# Mutating a minibinder against a DUF2267 domain-containing protein

The target is a DUF2267 domain-containing protein from Hyphomicrobiales.

Target sequence: MTVPQEYLQASRDFDRFLLAARDALGHETTNQTFATLHGVFVVFRRRLSAREGLTFASALPPVLRAIFVDNWNPDEPVRPFAEREALADEVRGVRIDHNFSPDDAIAALARVLWDHADRDALRRAFSAMPAAAGAFWRDDA

Starting binder sequence: MSEFDVDLSELDDDQAEFYSSLVLLQDLRNNDNPENPDWYFAVFLADRAFTRMDDDKAIEALRIAYDFLRRLREEEEESS

Folding the sequences together gives this model.
């Protein structure tokens, strides 16, 4: 099977993202990083309607988009946003027996996401959501 | 070899591909490591199907895939 060029570039782009995220999160392995990334996505999408979640996913690089929508209940009741520290605790709870998420996991992944995503696409997506959605991903480096 | 009765007859081709890719992604994650090249291929197929659909189509396929995977997890827990 011939692999489309978009797929090859998307996998290379994701590898770069994941290595940068591993370093930002202080992880030893990309498996730890993937688990934290998925947990952060789960916590974030719990605050979004299904349509808001799809708007966000559409602004992501291809592999991140697929990870964001994976195993997602679009009918899950929307939860209110909270302070980033409380949400960081929730991230650690997503992976009950894999507590690799540092206290600053959301901030670290936000820096990496803004460095690797289409910034204009992200800004447009957040403009269609509550202000708290953009605040979740704010880059306060 | 699942014999789950999931009615896919109302899904168009893009929705069916999206559904199947999401199910494959979850199966690979449960039984595999992140270095499996089939996982990246399944991610690519899911993404390609996603980008071809409007929101209503994508939400419908997401709902069906989630419901199937939830029932599968419940059956596995009961048999373990």
């Amino acid at each position: 099977m011939t692999v489309p060029q978009e797929y090859l570039q998307a996998s290379r782009d994701f590898d770069r993202f994941l290595l940068a995220a591993r370093d930002a999160l202080g992880h030893e392995t990309t498996n730890q990083t993937f688990a934290t990334l998925h947990g952060v996505f789960v916590v974030f999408r719990r605050r979004l309607s299904a349509r808001e979640g799809l708007t966000f996913a559409s602004a992501l690089p291809p592999v991140l988009r697929a990870i964001f929508v994976d195993n997602w209940n679009p009918d899950e009741p929307v939860r209110p946003f909270a302070e980033r520290e409380a949400l960081a605790d929730e991230v650690r709870g997503v992976r009950i027996d894999h507590n690799f998420s540092p206290d600053d996991a959301i901030a670290a992944l936000a820096r990496v996401l803004w460095d690797h995503a289409d910034r204009d696409a992200l800004r447009r997506a957040f403009s269609a959501m509550p202000a708290a959605a953009g605040a979740f991903w704010r880059d306060d480096a | 070899m699942s014999e789950f009765d999931v009615d896919l007859s109302e899904l168009d081709d893009d929705q069916a591909e999206f559904y199947s890719s999401l199910v494959l992604l979850q199966d690979l994650r449960n039984n595999d490591n992140p270095e499996n090249p089939d996982w990246y291929f399944a991610v690519f197929l899911a993404d390609r199907a996603f980008t071809r659909m409007d929101d209503d189509k994508a939400i419908e396929a997401l709902r069906i895939a989630y419901d199937f995977l939830r029932r599968l997890r419940e059956e596995e827990e009961e048999s373990s």

All structures and binding effects described here are computed predictions, not measurements.

## Round 1: L25P, R63L

Binder L25 grazes target D70, while binder R63 forms a salt bridge with target D75. With L25P and R63L, predicted affinity falls sharply. The model cannot place the variant reliably. Proline probably disrupts helix 1, and leucine cannot pair with a carboxylate, so either could be responsible.

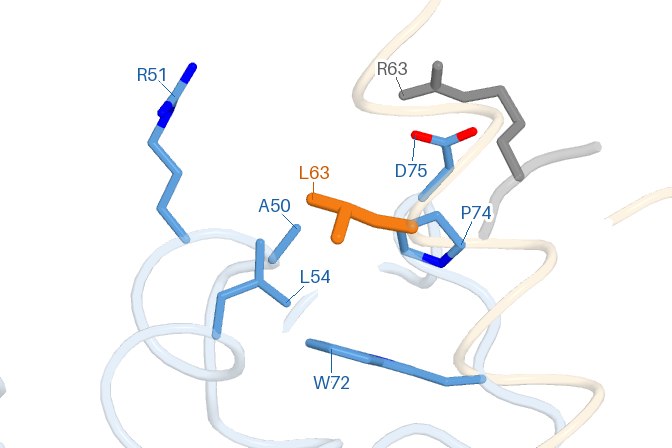
R63L overlaid on the parent's pose near target P74 and D75, with the old side chain gray, the new one orange and target residues blue. Only one of the repeated predictions is pictured each time, with dashes for its possible hydrogen bonds; some don't hold up in repeat predictions, and the text doesn't count them.

## Round 2: D55N, D56F

Both aspartates, in binder helix 3, form salt bridges with target R51, and D55 also touches target L54. The D55N/D56F variant's predicted grip is far looser than before. No dependable complex emerges, perhaps because both charges facing that arginine disappear at once.

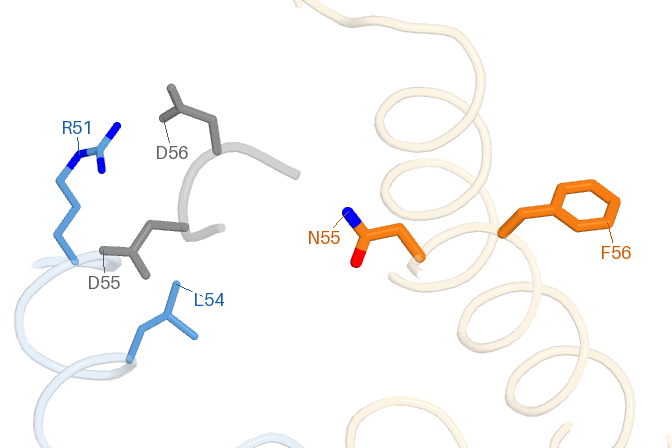
D55N and D56F overlaid on the parent's pose beside target R51 and L54.

## Round 3: D47F, I59M

D47, in binder helix 2, rests on target P62 and pairs with R65. Binder I59 lies against target A50, L54 and P74. D47F and I59M likely make the binder much weaker than the parent sequence. Its placement becomes uncertain. I suspect the bulky ring replacing R65's charge partner, though methionine may contribute.

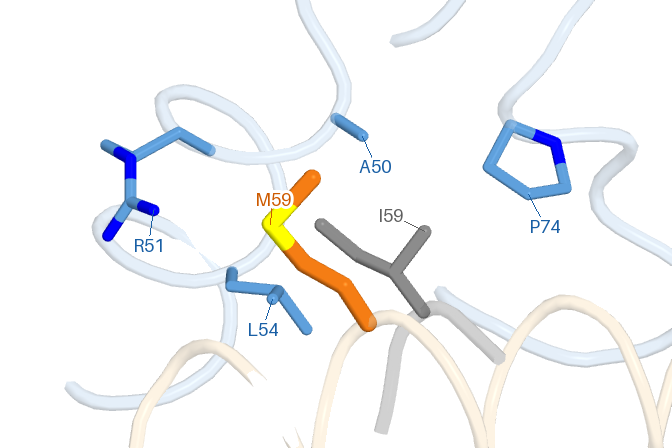
I59M among target A50, R51, L54 and P74.

## Round 4: A58G, L62P, R63S

In binder helix 3, A58 brushes target L54, L62 nestles against target V69, W72 and P74, and R63 pairs with target D75. These mutations cut predicted affinity drastically. No convincing binding mode remains. Glycine and proline both destabilize helices, so the fold may suffer along with the contacts.

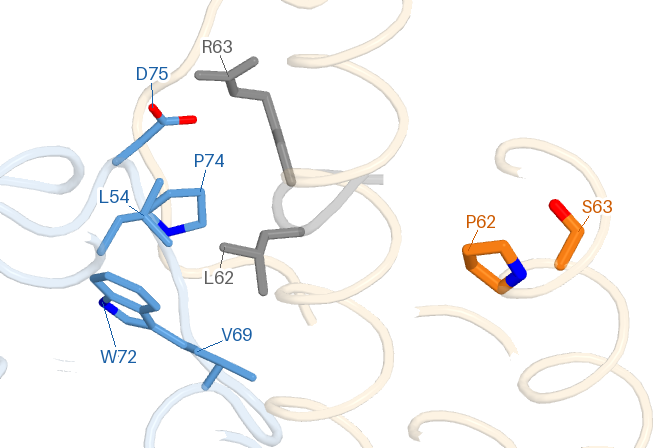
L62P and R63S overlaid on the parent's pose near target V69, W72, P74 and D75.

## Round 5: L25V, D47Q

Binder L25 sits at the edge of target D70, and binder D47 contacts target P62 and R65. The L25V/D47Q variant's modelled grip is looser. Valine stays marginal. Glutamine keeps the P62 contact but trades the R65 salt bridge for a hydrogen bond, suggesting that the charge matters.

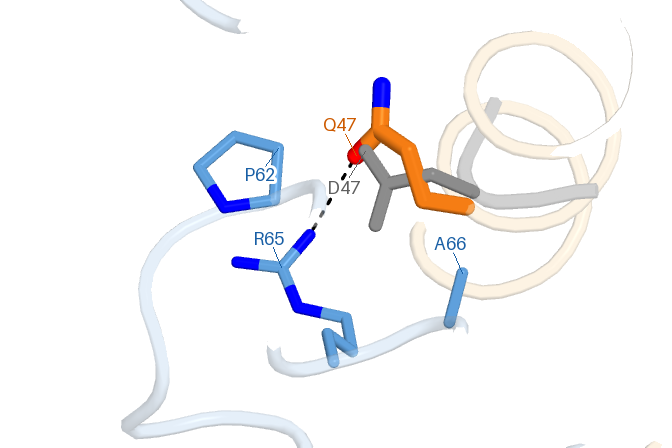
D47Q beside target P62, R65 and A66.

## Round 6: Q26H, R63K

Q26, in binder helix 1, leans on target N71, and binder R63 pairs with target D75. Q26H and R63K likely make a much tighter binder, and this variant becomes the parent sequence.

H26 keeps the N71 contact and now both touches and hydrogen-bonds to target D70. K63 preserves the salt bridge while also lying against target P74. Binder L25 and Y66 settle onto target D70 and N71, respectively. A closer fit along this target loop plausibly explains the gain, though I cannot divide the credit between the mutations.

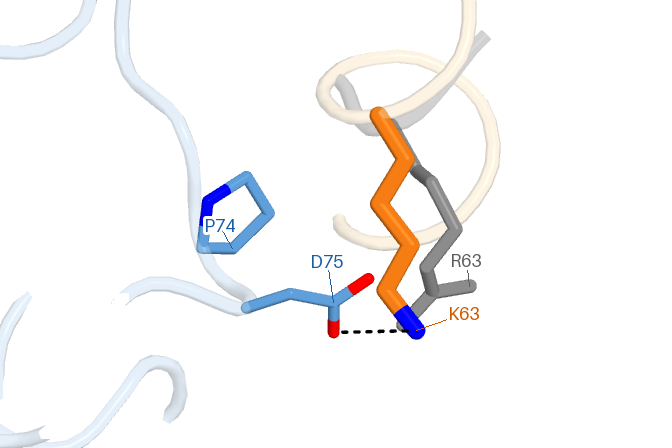
R63K next to target P74 and D75.

## Round 7: F50T, Y66W

Binder F50 covers target L54 and R65, and binder Y66 runs along target N71, W72 and N73. With F50T and Y66W, computed affinity drops steeply. Tryptophan keeps tyrosine's partners, but threonine scarcely reaches target S58 and R65. Binder L25 and H26 also lose target D70. These losses probably outweigh new contacts from binder L22 to target V69 and binder Y40 to target S11.

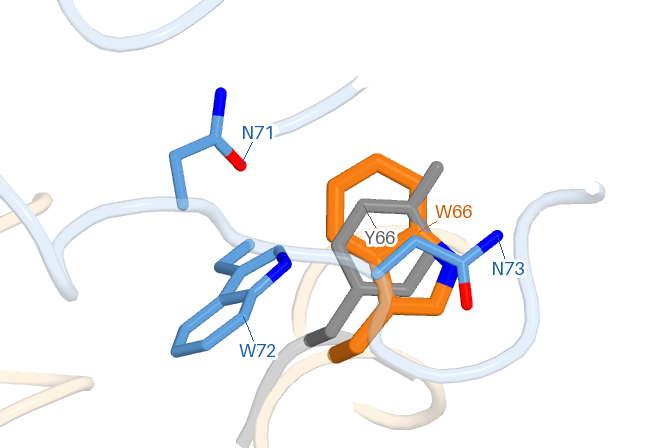
Y66W alongside target N71, W72 and N73.

## Round 8: F41L, F44Q, D55L

Binder F41 makes a backbone hydrogen bond with target Y7, F44 rests on target P4 and Y7, and D55 contacts target R51 and L54. The variant's predicted hold is much looser. L41 hardly meets Y7, while Q44 and L55 keep their neighbours without the aromatic ring or the salt bridge. Binder Y40 also loses its hydrogen bond to target D15, and L25 leaves target D70. Stripping two rings from one patch may be the main cost.

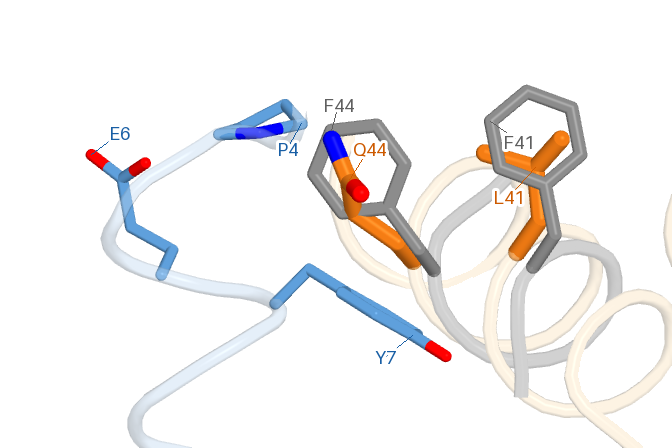
F44Q and F41L near target P4, E6 and Y7.

## Round 9: F44H, L62K, K63Q

Binder F44 sits against target P4 and Y7, L62 against target W72 and P74, and K63 against target P74 and D75. Together these mutations are expected to weaken binding severely. The model finds no trustworthy arrangement. Two hydrophobic contacts turn polar and the charge facing D75 vanishes, and any of these could hurt.

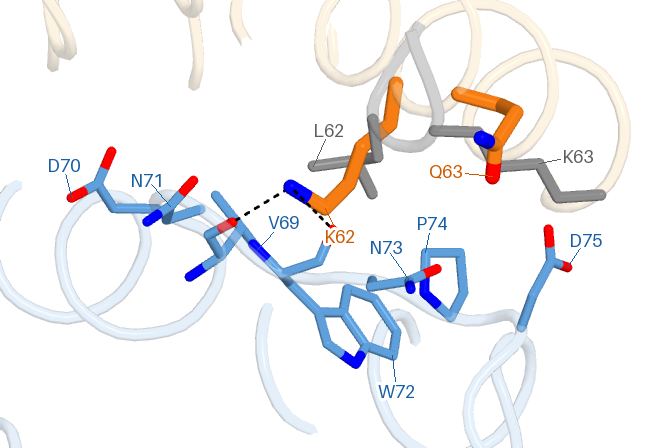
L62K and K63Q facing the target stretch from V69 to D75.

## Round 10: H26N, P34I, L62R

Binder H26 engages target D70 and N71, the binder's loop residue P34 touches target F34, and L62 meets target W72 and P74. Predicted affinity plunges with these mutations. The binder's position is unresolved. Arginine seems ill suited to leucine's nonpolar seat, but the other changes confound that reading.

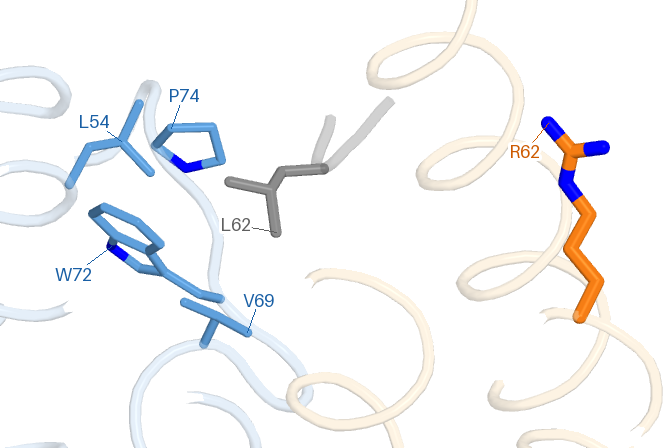
L62R overlaid on the parent's pose near target L54, V69, W72 and P74.

## Round 11: E35A, A58F

E35, in a binder loop, has no stable partner, and binder A58 only skims target L54. The variant's modelled grip is far looser. A35 remains free, while F58 reaches target L54 and V69. Binder F18 and R73 pick up target V69 and N71, but H26 loses both D70 and N71. The large ring may wedge the binder out of register, so added contact need not help.

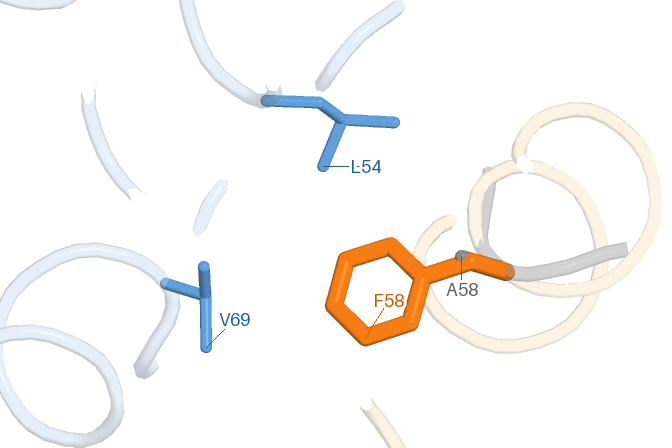
A58F beside target L54 and V69.

## Round 12: L25A, E35Q, L62R

Binder L25 lies on target D70, E35 has no lasting contact, and L62 touches target W72 and P74. These mutations likely make a far weaker binder. No reliable complex forms in the model. L62R now appears with different companions and the same result, strengthening the suspicion that charge is unwelcome there.

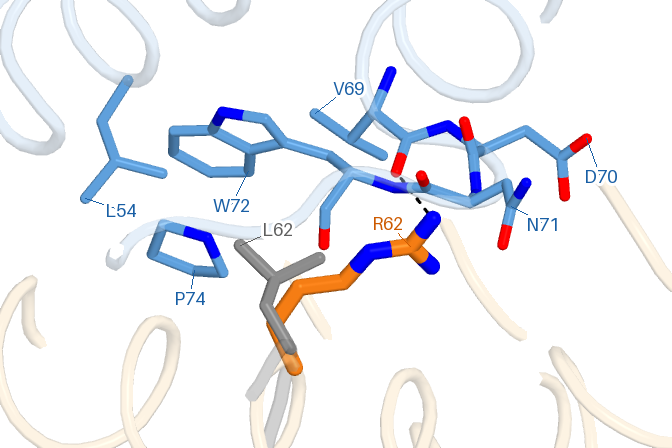
L62R near target V69, W72 and P74.

## Round 13: L25H, Y40R, L62Y

Binder Y40 spans target Y7, S11, F14 and V63 and hydrogen-bonds to D15. Binder L25 meets target D70, and L62 meets target W72 and P74. With these mutations, computed affinity falls a long way.

The new contacts look attractive: R40 pairs with target D15 and hydrogen-bonds to S11, H25 hydrogen-bonds to target D70, Y62 adds target V69, and the binder's loop reaches target T30 and F14. However, R40 gives up target Y7 and V63, and binder H26 loses target D70 and N71. The new bonds apparently cannot compensate.

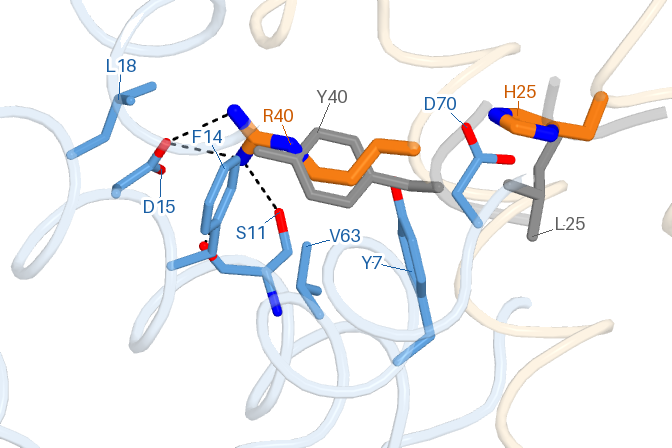
Y40R and L25H with target Y7, S11, F14, D15, V63 and D70.

## Round 14: L22V, E35D, Y40F

Binder L22 just reaches target V69, E35 has no regular partner, and Y40 sits in the target patch around F14 and D15. The variant's predicted grip is looser. V22 loses contact, and D35 brings a negative charge close to target D15. F40, lacking the hydroxyl, loses the D15 hydrogen bond as well as F14. Repulsion and the missing bond could both contribute, despite a new hydrogen bond from binder R73 to target N71.

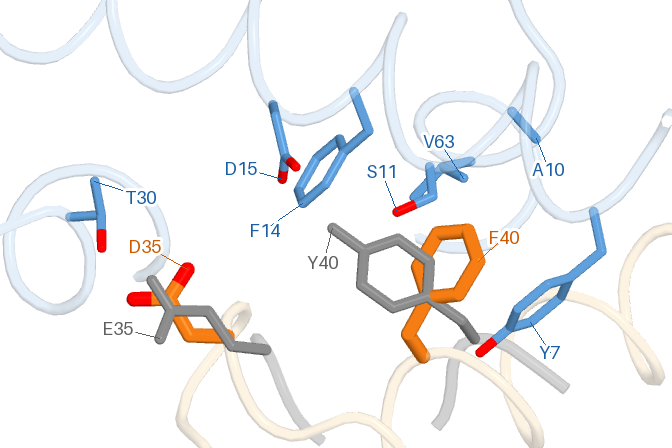
Y40F and E35D near target Y7, S11, F14 and D15.

## Round 15: E3L, L25I, I59H

Binder E3 makes no persistent contact, L25 touches target D70, and I59 lies against target A50, L54 and P74. These mutations likely make a tighter binder, and all three pass into the parent sequence.

L3 stays clear of the target, and I25 only brushes target A66 and D70. H59 gives up L54 but keeps A50 and P74 and hydrogen-bonds to target D75, making it the likeliest contributor. Binder L62 and L69 gain target V69 and N71, respectively. The salt bridge from binder D56 to target R51 disappears, so it seems dispensable here.

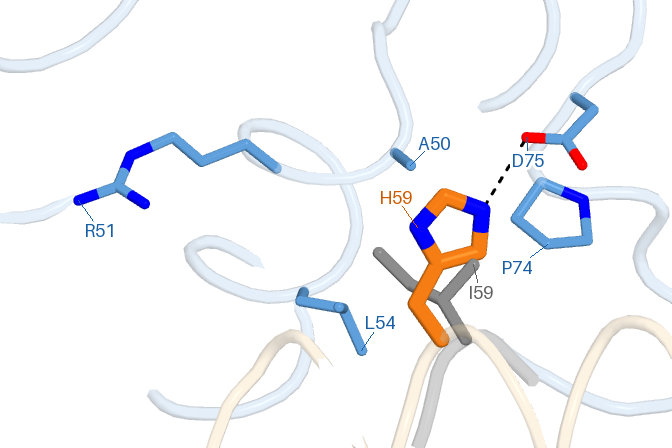
I59H among target A50, L54, P74 and D75.

## Round 16: L22I, N33S, D47P

Binder L22 and N33 lightly touch target V69 and N31, respectively, while D47 contacts target Y7 and P62 and pairs with R65. Predicted affinity falls heavily with these mutations. The model cannot settle on a complex, plausibly because proline both distorts helix 2 and removes the salt bridge.

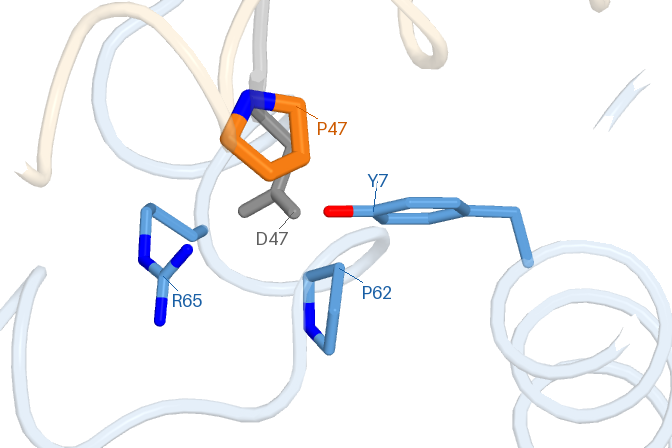
D47P overlaid on the parent's pose near target Y7, P62 and R65.

## The final design

The best design comes from round 15 and carries E3L, L25I, Q26H, I59H and R63K. It is predicted to bind far more tightly than the starting binder, with a confidently modelled interface.

Final binder sequence: MSLFDVDLSELDDDQAEFYSSLVLIHDLRNNDNPENPDWYFAVFLADRAFTRMDDDKAHEALKIAYDFLRRLREEEEESS

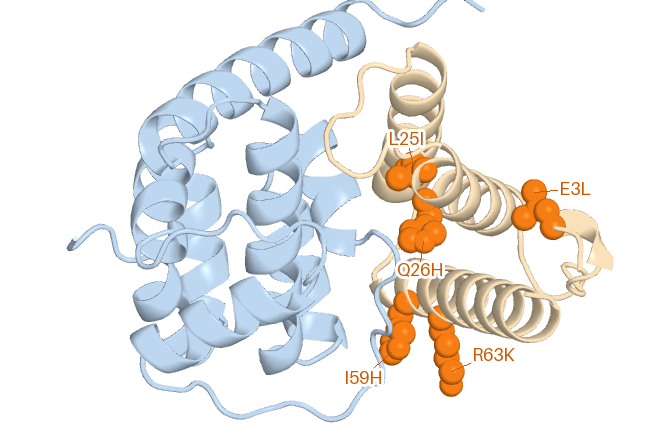
The final complex, with the target pale blue, the binder pale orange and side chains that differ from the start as orange spheres.

## What this target wants

Because mutations always come in groups, preferences at single positions are inferences. Along the target's D70–D75 loop, the predictions favor side chains that both pack and make polar bonds: binder H26 at D70, H59 at D75, and K63 across P74 and D75. Between them, binder position 62 appears to need a leucine-like hydrophobe against target V69, W72 and P74, with Y66 alongside.

On binder helix 2, the predictions favor keeping the aromatics W39, Y40, F41, F44 and F50, with Y40's hydroxyl directed at target D15 and an acid at position 47 for target R65. Binder R29 and D32 supply further salt bridges, to target D70 and R95, but are never varied.

The predictions argue against helical prolines, charge at binder position 62, bulk at 58, an aspartate crowding target D15, and new contacts that come at the expense of H26's hold on target D70.